Mutating a nanobody against a peptidylprolyl isomerase

The target is a peptidylprolyl isomerase, with this sequence: MTRLPRSTRLLWLIPLLALAGCSGGEAVTKQSIAKARKVWARAQIDDYDLDWTSSGTNNAYYRVTVRNGRVRSLEQVLPEGRTVELHPGKPEYFGVDGLFLTMAEELAQLGTDRPFGQAKGSKAVLLFTPDPKYGYPQSYRRDIVGATLPVAIDVVRFVPNPPRTKPSL

The starting nanobody, numbered sequentially along its chain, is: QVQLVESGGGLVQAGGSLRLSCGASGTTISDYDMGWYRQASGKQRELVASITITGKTNYADSVKGRFTISRDNAKNTVYLQMNSLKPEDTAVYYCKASVLRPLRIYEYWGQGTQVTVSS

This is the structural model for those sequences.
């Protein structure tokens, strides 16, 4: 048995056409952020687990636990599955409220002299998809005309009101 | 637009003391972890001391017990009290403000202030 047939390579040519293009989502505006924040506030979730990714200028997988409205742990998950505990001064930027704040800060960049480090007047498209049940930013996208590095946030796991774990030692 | 300006460096005899200050403009330091770094001629920049938003401190082993970092958020200023100075503390000292955010790390550096400790 010396060589595999060439026909096994042809299976990979078709899936590339099925890539989702610019998926839907609504424009990031003060109003759309406020609407999603109201849905989130009505849910009154004080305890949750949240896994989310960033891609673009910072590629990371974050694992966040929130208890009593506060971030109790923040980890980065490495590609091999190992985790590293992170201790930033304001870990709350990595929970749901922090993601809303991040979108608001991104929107505010449009009014600056060098938005996202680009020339003034550069066209940027900011889109997000709120979770229909809980309102949290399920996804966020920033594309800049003429830039090669789109930015994304994706929530990949959200668990509201998880069971309490027994304290260790 | 965030600017950090160090002051208080100079020439001092071994065993002496200096107090470095880092004043911030364009933001409030209450939102940042703050740190002091130093770079001796021909060497890599190294962490000297850091202080988190909540006031938790960390020190390089070479300065523990001699240096103290503090923050005064009302004055928008971070300090490094340097006691029992040694010739090996001679370096340019840099102030750093940093915060980890969802899409990137924001880092700002001052221009540095020279500290020279003579034997």
């Amino acid at each position: 048995m010396t060589r595999l047939p060439r026909s096994t390579r042809l299976l990979w040519l078709i899936p590339l056409l099925a890539l989702a293009g610019c998926s839907g989502g609504e424009a990031v505006t003060k109003q759309s952020i406020a609407k999603a924040r109201k849905v989130w506030a009505r849910a009154q979730i004080d305890d949750y687990d949240l896994d989310w990714t960033s891609s673009g200028t910072n590629n990371a997988y974050y694992r966040v636990t929130v208890r009593n409205g506060r971030v109790r742990s923040l980890e980065q998950v490495l590609p091999e599955g190992r985790t590293v505990e992170l201790h930033p001064g304001k870990p709350e930027y990595f929970g749901v409220d922090g993601l809303f704040l991040t979108m608001a800060e991104e929107l505010a960049q449009l009014g600056t002299d060098r938005p996202f480090g680009q020339a003034k007047g550069s066209k940027a498209v900011l889109l997000f998809t709120p979770d229909p049940k809980y309102g949290y930013p399920q996804s966020y996208r920033r594309d800049i005309v003429g830039a090669t590095l789109p930015v994304a946030i994706d929530v990949v796991r959200f668990v509201p009101n998880p069971p309490r774990t027994k304290p260790s030692l | 637009q965030v600017q950090l300006v160090e002051s208080g460096g100079g020439l001092v005899q071994a065993g002496g003391s200096l107090r470095l200050s880092c004043g911030a403009s364009g933001t409030t330091i209450s939102d940042y972890d703050m740190g002091w770094y130093r770079q001796a001629s021909g060497k890599q920049r190294e962490l000297v001391a850091s202080i988190t938003i909540t006031g938790k401190t960390n020190y390089a082993d070479s300065v523990k017990g001699r240096f103290t970092i503090s923050r005064d958020n009302a004055k928008n200023t971070v300090y490094l009290q340097m006691n029992s100075l040694k010739p090996e503390d001679t370096a340019v000292y840099y102030c750093k403000a940093s915060v980890l955010r969802p899409l990137r790390i924001y880092e700002y550096w001052g221009q540095g202030t020279q500290v020279t400790v003579s034997s």

All structures here are computed models, and every effect on binding is a prediction drawn from them rather than a measurement.

The first mutant carries T54I in the nanobody's CDR2, where Thr54 only grazes Gly89 in a target loop. It is a better predicted binder and becomes the reference, the design that the next mutant is built on and compared with. Ile54 packs against the target's His87, and the neighbouring binder residue, Ile53, picks up a contact with Pro88. The larger, nonpolar side chain probably covers loop surface that threonine leaves exposed.

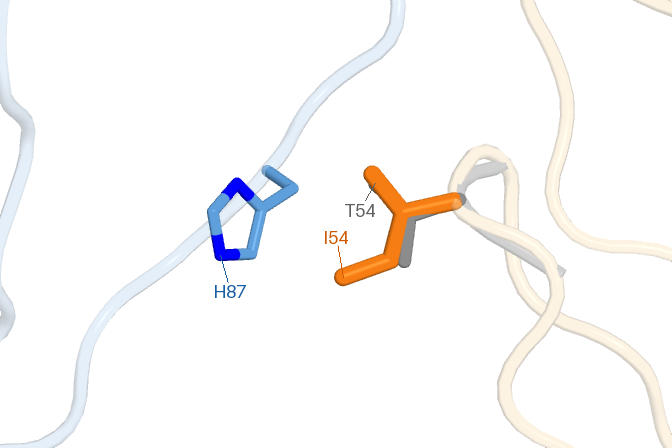
T54I beside the target's His87, with the old binder laid onto the new pose; the old side chain is gray, the new one orange and target residues blue. Throughout, dashed lines are the polar contacts of just the one model drawn; a bond that most other predictions lack is treated as absent in the text.

Next door, I53V removes one methyl group from the isoleucine that rests on the target's Pro88. The modelled interaction gets stronger, and Val53 joins Ile54 in the reference. The valine packs on Gly89 instead. Glycine has no side chain, so a partner can lie close to its backbone, and a compact nonpolar residue may fit there more comfortably.

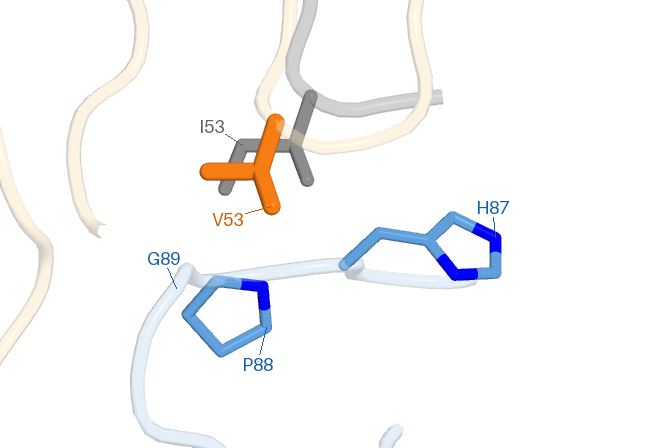
I53V with the target's His87, Pro88 and Gly89.

V53S replaces that valine, which lies against the target's Gly89, with a small polar residue. This mutant comes out behind in the prediction, so valine stays. Ser53 forms a hydrogen bond to the Gly89 backbone, while the binder's Arg101 loses its hydrogen bond to Tyr93 and its salt bridge to Glu105. A new hydrogen bond partly just replaces one made with water, and here it apparently fails to repay the lost nonpolar packing and the disturbance elsewhere.

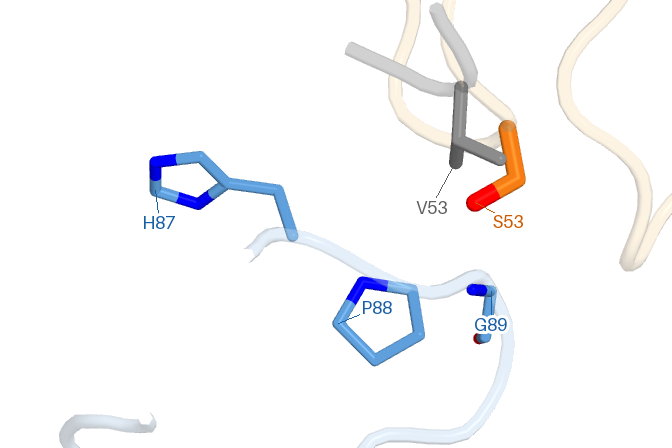
V53S with the target's His87, Pro88 and Gly89.

In CDR3, L100F puts an aromatic ring in place of a leucine that packs against Phe94, a helical residue of the target. The mutant is expected to be a weaker binder, and Leu100 is retained. Phe100 still meets Phe94 and also reaches Tyr62, but the binder's Arg101 loses its hydrogen bond to Tyr93 and its Pro102 comes away from Thr102. Making room for the ring may shift the rest of CDR3, so that a local gain costs the neighbours their fit.

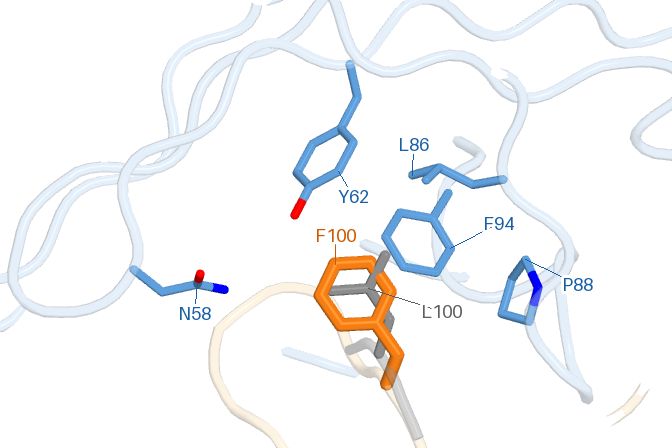
L100F among the target's Asn58, Tyr62, Leu86, Pro88 and Phe94.

V99I lengthens a CDR3 valine that has no consistent contact with the target. The mutation is expected to enhance affinity and is carried forward. Ile99 just brushes the target's Lys90, which is too little to explain the result on its own. The added methyl group might help support the shape of CDR3.

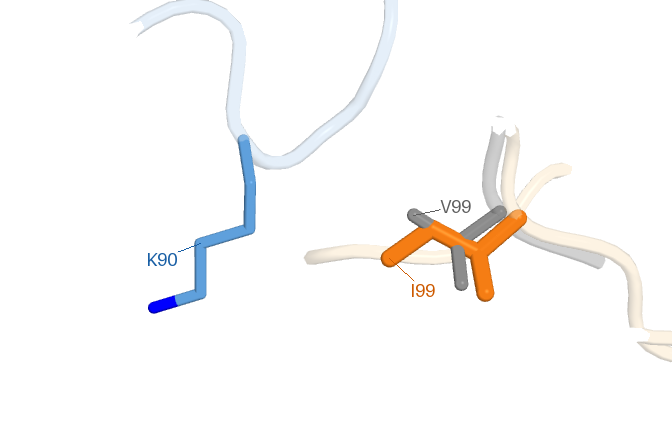
V99I near the target's Lys90.

R101S shortens a CDR3 arginine that packs on the target's Tyr93, hydrogen bonds to it and forms a salt bridge with Glu105. The result is a poorer predicted binder, and the reference is unchanged. Ser101 still touches Tyr93, and the binder's Ile99 settles against Lys90, but the hydrogen bond and salt bridge are gone. Serine also has far less surface to lay on an aromatic ring, so the cost could come from the lost polar contacts, the lost length or both.

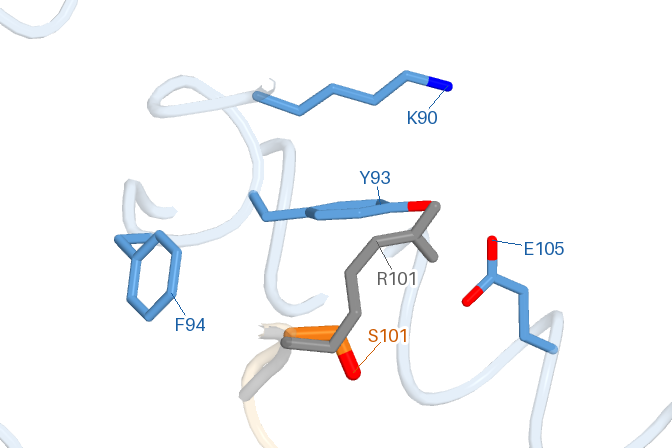
R101S with the target's Lys90, Tyr93, Phe94 and Glu105.

L103K introduces a positive charge further along CDR3. Leu103 packs between the target's helical Thr102 and Glu106 and its strand residues Val151 and Ile153, and makes a backbone hydrogen bond to Thr57. The modelled interaction gets much weaker, so leucine is kept. Lys103 preserves most of these contacts and adds a hydrogen bond to the Ala152 backbone, but it loses the packing on Glu106 and forms no salt bridge with it. The likely penalty is that of taking a charged group out of water and placing it in largely nonpolar surroundings.

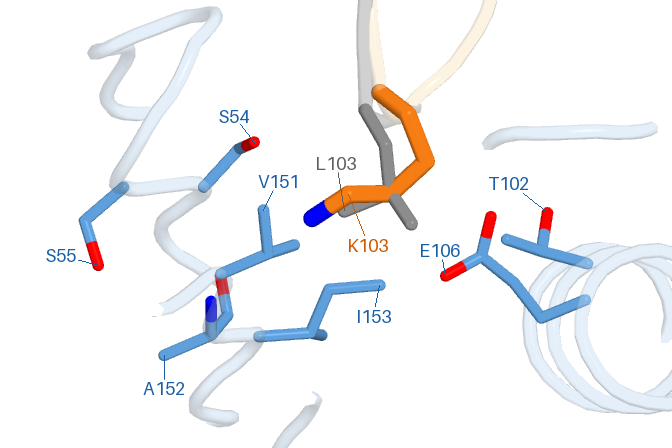
L103K among the target's Ser54, Ser55, Thr102, Glu106, Val151, Ala152 and Ile153.

The next mutant combines M34V in CDR1, K56N in CDR2 and R101M in CDR3. Neither Met34 nor Lys56 touches the target consistently, whereas Arg101 engages Tyr93 and Glu105. The combination comes out ahead in the prediction, and all three mutations enter the reference. Val34 and Asn56 likewise make no lasting contact, and Met101 packs on Tyr93 without arginine's polar interactions. Elsewhere, the binder's Ile99 packs on the target's Lys90, and its Asp31 loses a salt bridge to that lysine.

No one of the three mutations can be given the credit. Still, the design improves without either salt bridge, so neither appears essential. Read alongside R101S, this suggests that a long side chain lying against Tyr93 may matter more than a charge at position 101.

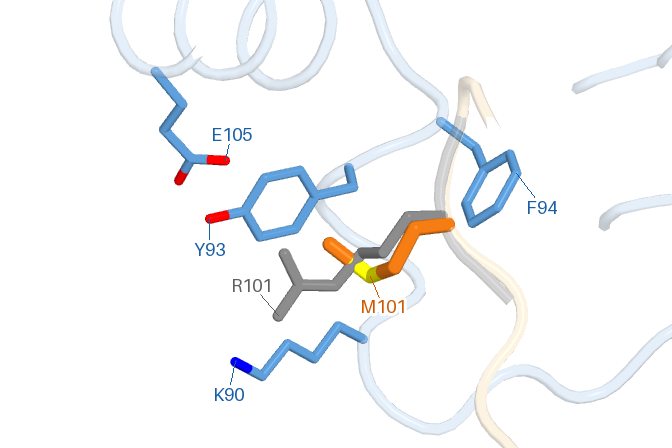
R101M with the target's Lys90, Tyr93, Phe94 and Glu105.

D31Y changes the CDR1 aspartate, which now simply packs against the target's Gly89 and Lys90. Predicted affinity is about the same, and the reference keeps Asp31. Tyr31 touches the same residues, so the large ring seems to find nothing further to engage.

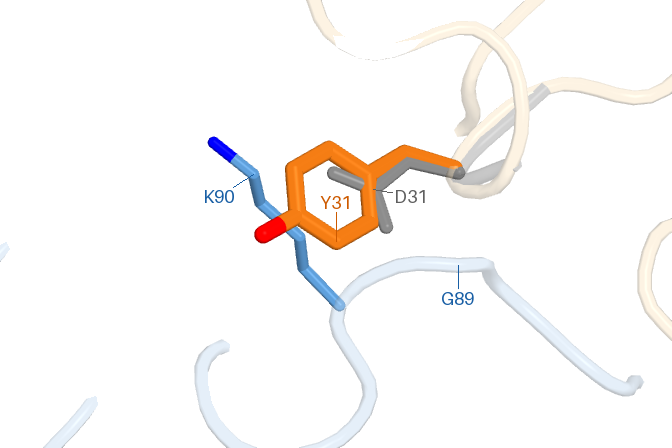
D31Y beside the target's Gly89 and Lys90.

D31L places an aliphatic side chain at the same position, where aspartate lies against Gly89 and Lys90. This mutant comes out level with the reference in the prediction and is not adopted. Leu31 keeps those contacts, and the binder's Met101 gains one with Lys90. Since acidic, aromatic and aliphatic residues fare alike, position 31 probably sits at a tolerant edge of the interface.

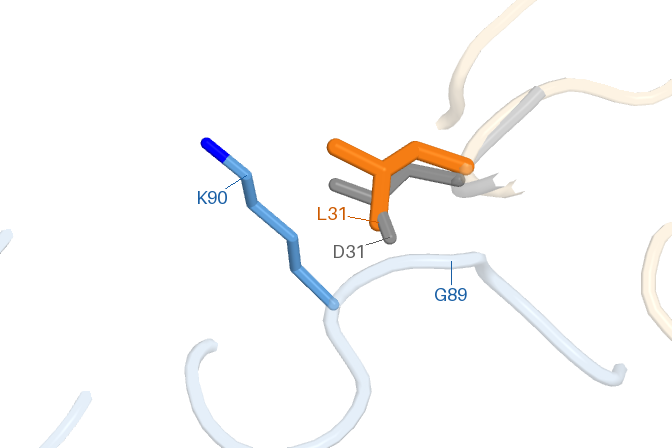
D31L beside the target's Gly89 and Lys90.

L103K is now made in the reference that contains Val34, Asn56 and Met101. Here too, Leu103 packs on the target's Thr102, Glu106, Val151 and Ile153 and has its backbone bond to Thr57. The mutant is a far poorer predicted binder and is set aside. The modelling yields no reliable pose, so there are no new contacts to interpret. A large loss in both backgrounds supports the inference that this pocket is ill suited to lysine's charge.

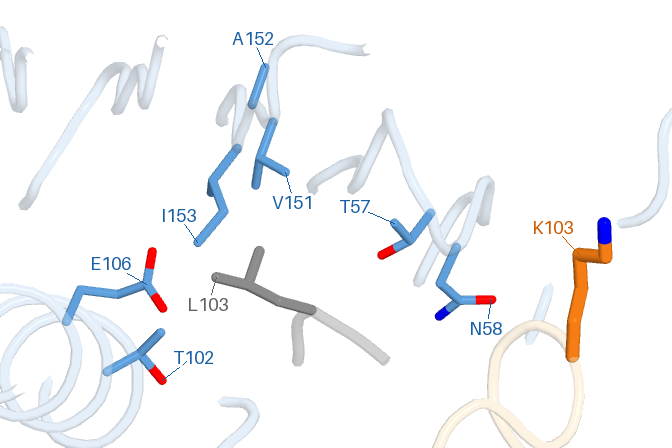
L103K laid onto the earlier design's pose, with the target's Thr57, Asn58, Thr102, Glu106, Val151, Ala152 and Ile153.

R104T exchanges a CDR3 arginine that only skims Thr57 and Asn58 in a target loop. The modelled interaction is essentially unchanged, and Arg104 remains. The new threonine makes equally faint contact with the same residues. This side chain presumably contributes little, even though it directly follows the sensitive Leu103.

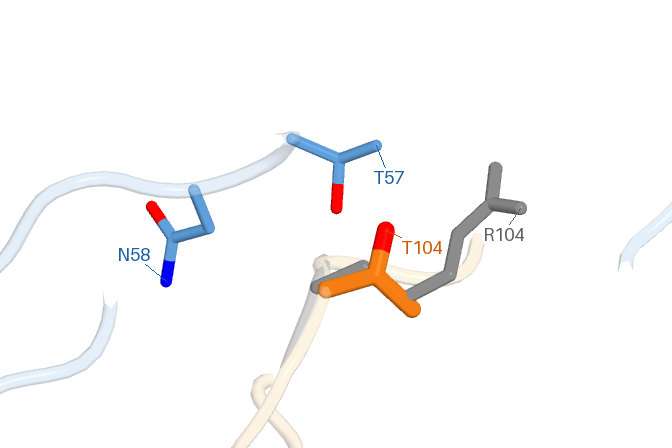
R104T near the target's Thr57 and Asn58.

D31N, L100R and P102Y are introduced together. In the reference, Asp31 lies on the target's Gly89 and Lys90, Leu100 on Phe94, and Pro102 against Trp52, Tyr93 and Thr102. The set is expected to reduce affinity sharply, and none of it is kept. No pose can be assigned with confidence, and the mutations cannot be judged separately. Given the tolerance of position 31, the CDR3 changes are the likelier cause: one puts a charge beside Phe94, and the other swaps a compact, loop-stiffening proline for a bulky ring.

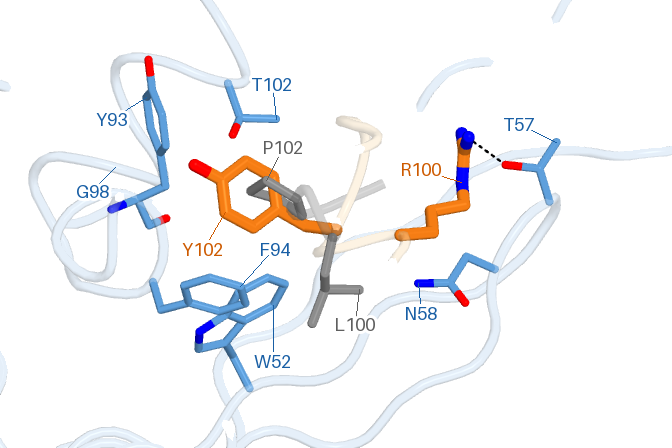
P102Y and L100R with the target's Trp52, Thr57, Asn58, Tyr93, Phe94, Gly98 and Thr102.

V53P returns to the CDR2 valine that packs on the target's Gly89. The mutant is expected to be a weaker binder, leaving Val53 in place. Pro53 also packs on Gly89, so the contacts do not account for the difference. Proline restricts the backbone and lacks an amide hydrogen, which could alter the shape of CDR2.

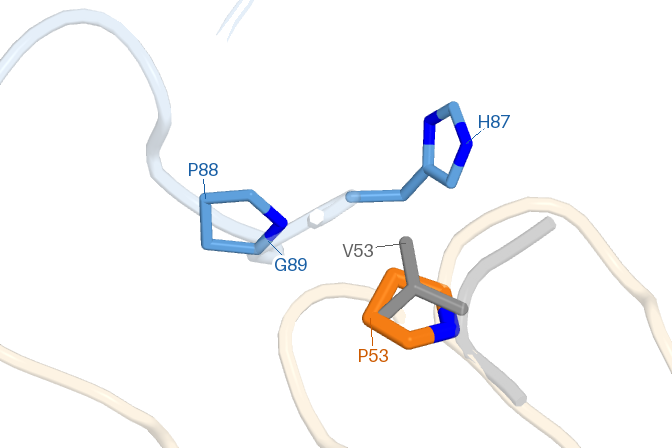
V53P with the target's His87, Pro88 and Gly89.

L103F places a larger nonpolar residue where leucine sits among the target's Thr102, Glu106, Val151 and Ile153. It comes out behind in the prediction, though by less than the lysine mutants, and Leu103 stays. Phe103 retains leucine's contacts, reaches Tyr140 and adds a hydrogen bond between its backbone and that of Asn58. The binder's Pro102 also gains a backbone hydrogen bond to the target's Ser54. These additions do not explain the decline, but the rigid ring may fit only with some strain.

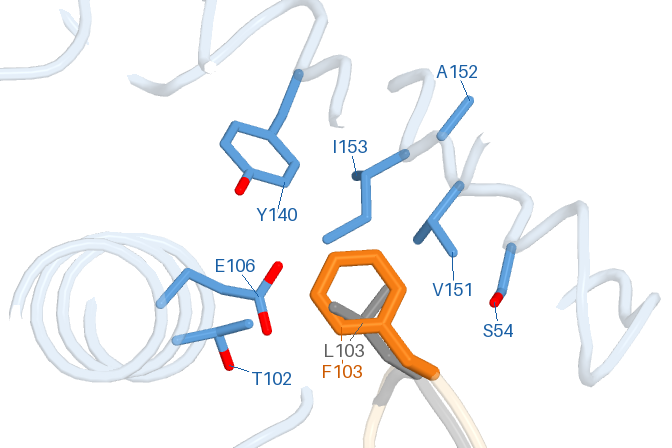
L103F among the target's Ser54, Thr102, Glu106, Tyr140, Val151, Ala152 and Ile153.

The best design overall carries M34V, I53V, T54I, K56N, V99I and R101M. It is a far better predicted binder than the starting nanobody, and its interface is modelled with confidence.

Its sequence is: QVQLVESGGGLVQAGGSLRLSCGASGTTISDYDVGWYRQASGKQRELVASITVIGNTNYADSVKGRFTISRDNAKNTVYLQMNSLKPEDTAVYYCKASILMPLRIYEYWGQGTQVTVSS

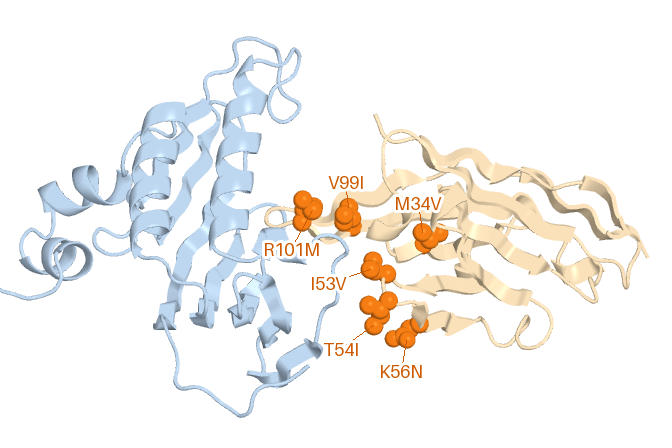
The whole final complex, with the target in pale blue, the binder in pale orange and side chains that differ from the start as orange spheres.

For this target, the predictions favor a mostly nonpolar interface centred on CDR3, with side chains of well-matched size. Binder position 103 does best as leucine, in the pocket formed by the target's Thr102, Glu106, Val151 and Ile153. Leucine is also preferred at 100, against Phe94, and Pro102 is worth preserving against Trp52, Tyr93 and Thr102, although it is never varied alone. Position 101 seems to need a long side chain on Tyr93, with methionine serving in the best design. Along the target loop from His87 to Lys90, the predictions favor valine at binder position 53 and isoleucine at 54 and 99. Positions 31 and 104 accept the replacements tested singly.

The predictions disfavor lysine at 103 most clearly, along with the combination that includes arginine at 100 and tyrosine at 102. They also weigh against phenylalanine at 100 or 103, serine at 53 or 101, and proline at 53. Extra contacts and hydrogen bonds appear in several poorer predicted binders, so they seem to count for less here than the fit of each side chain.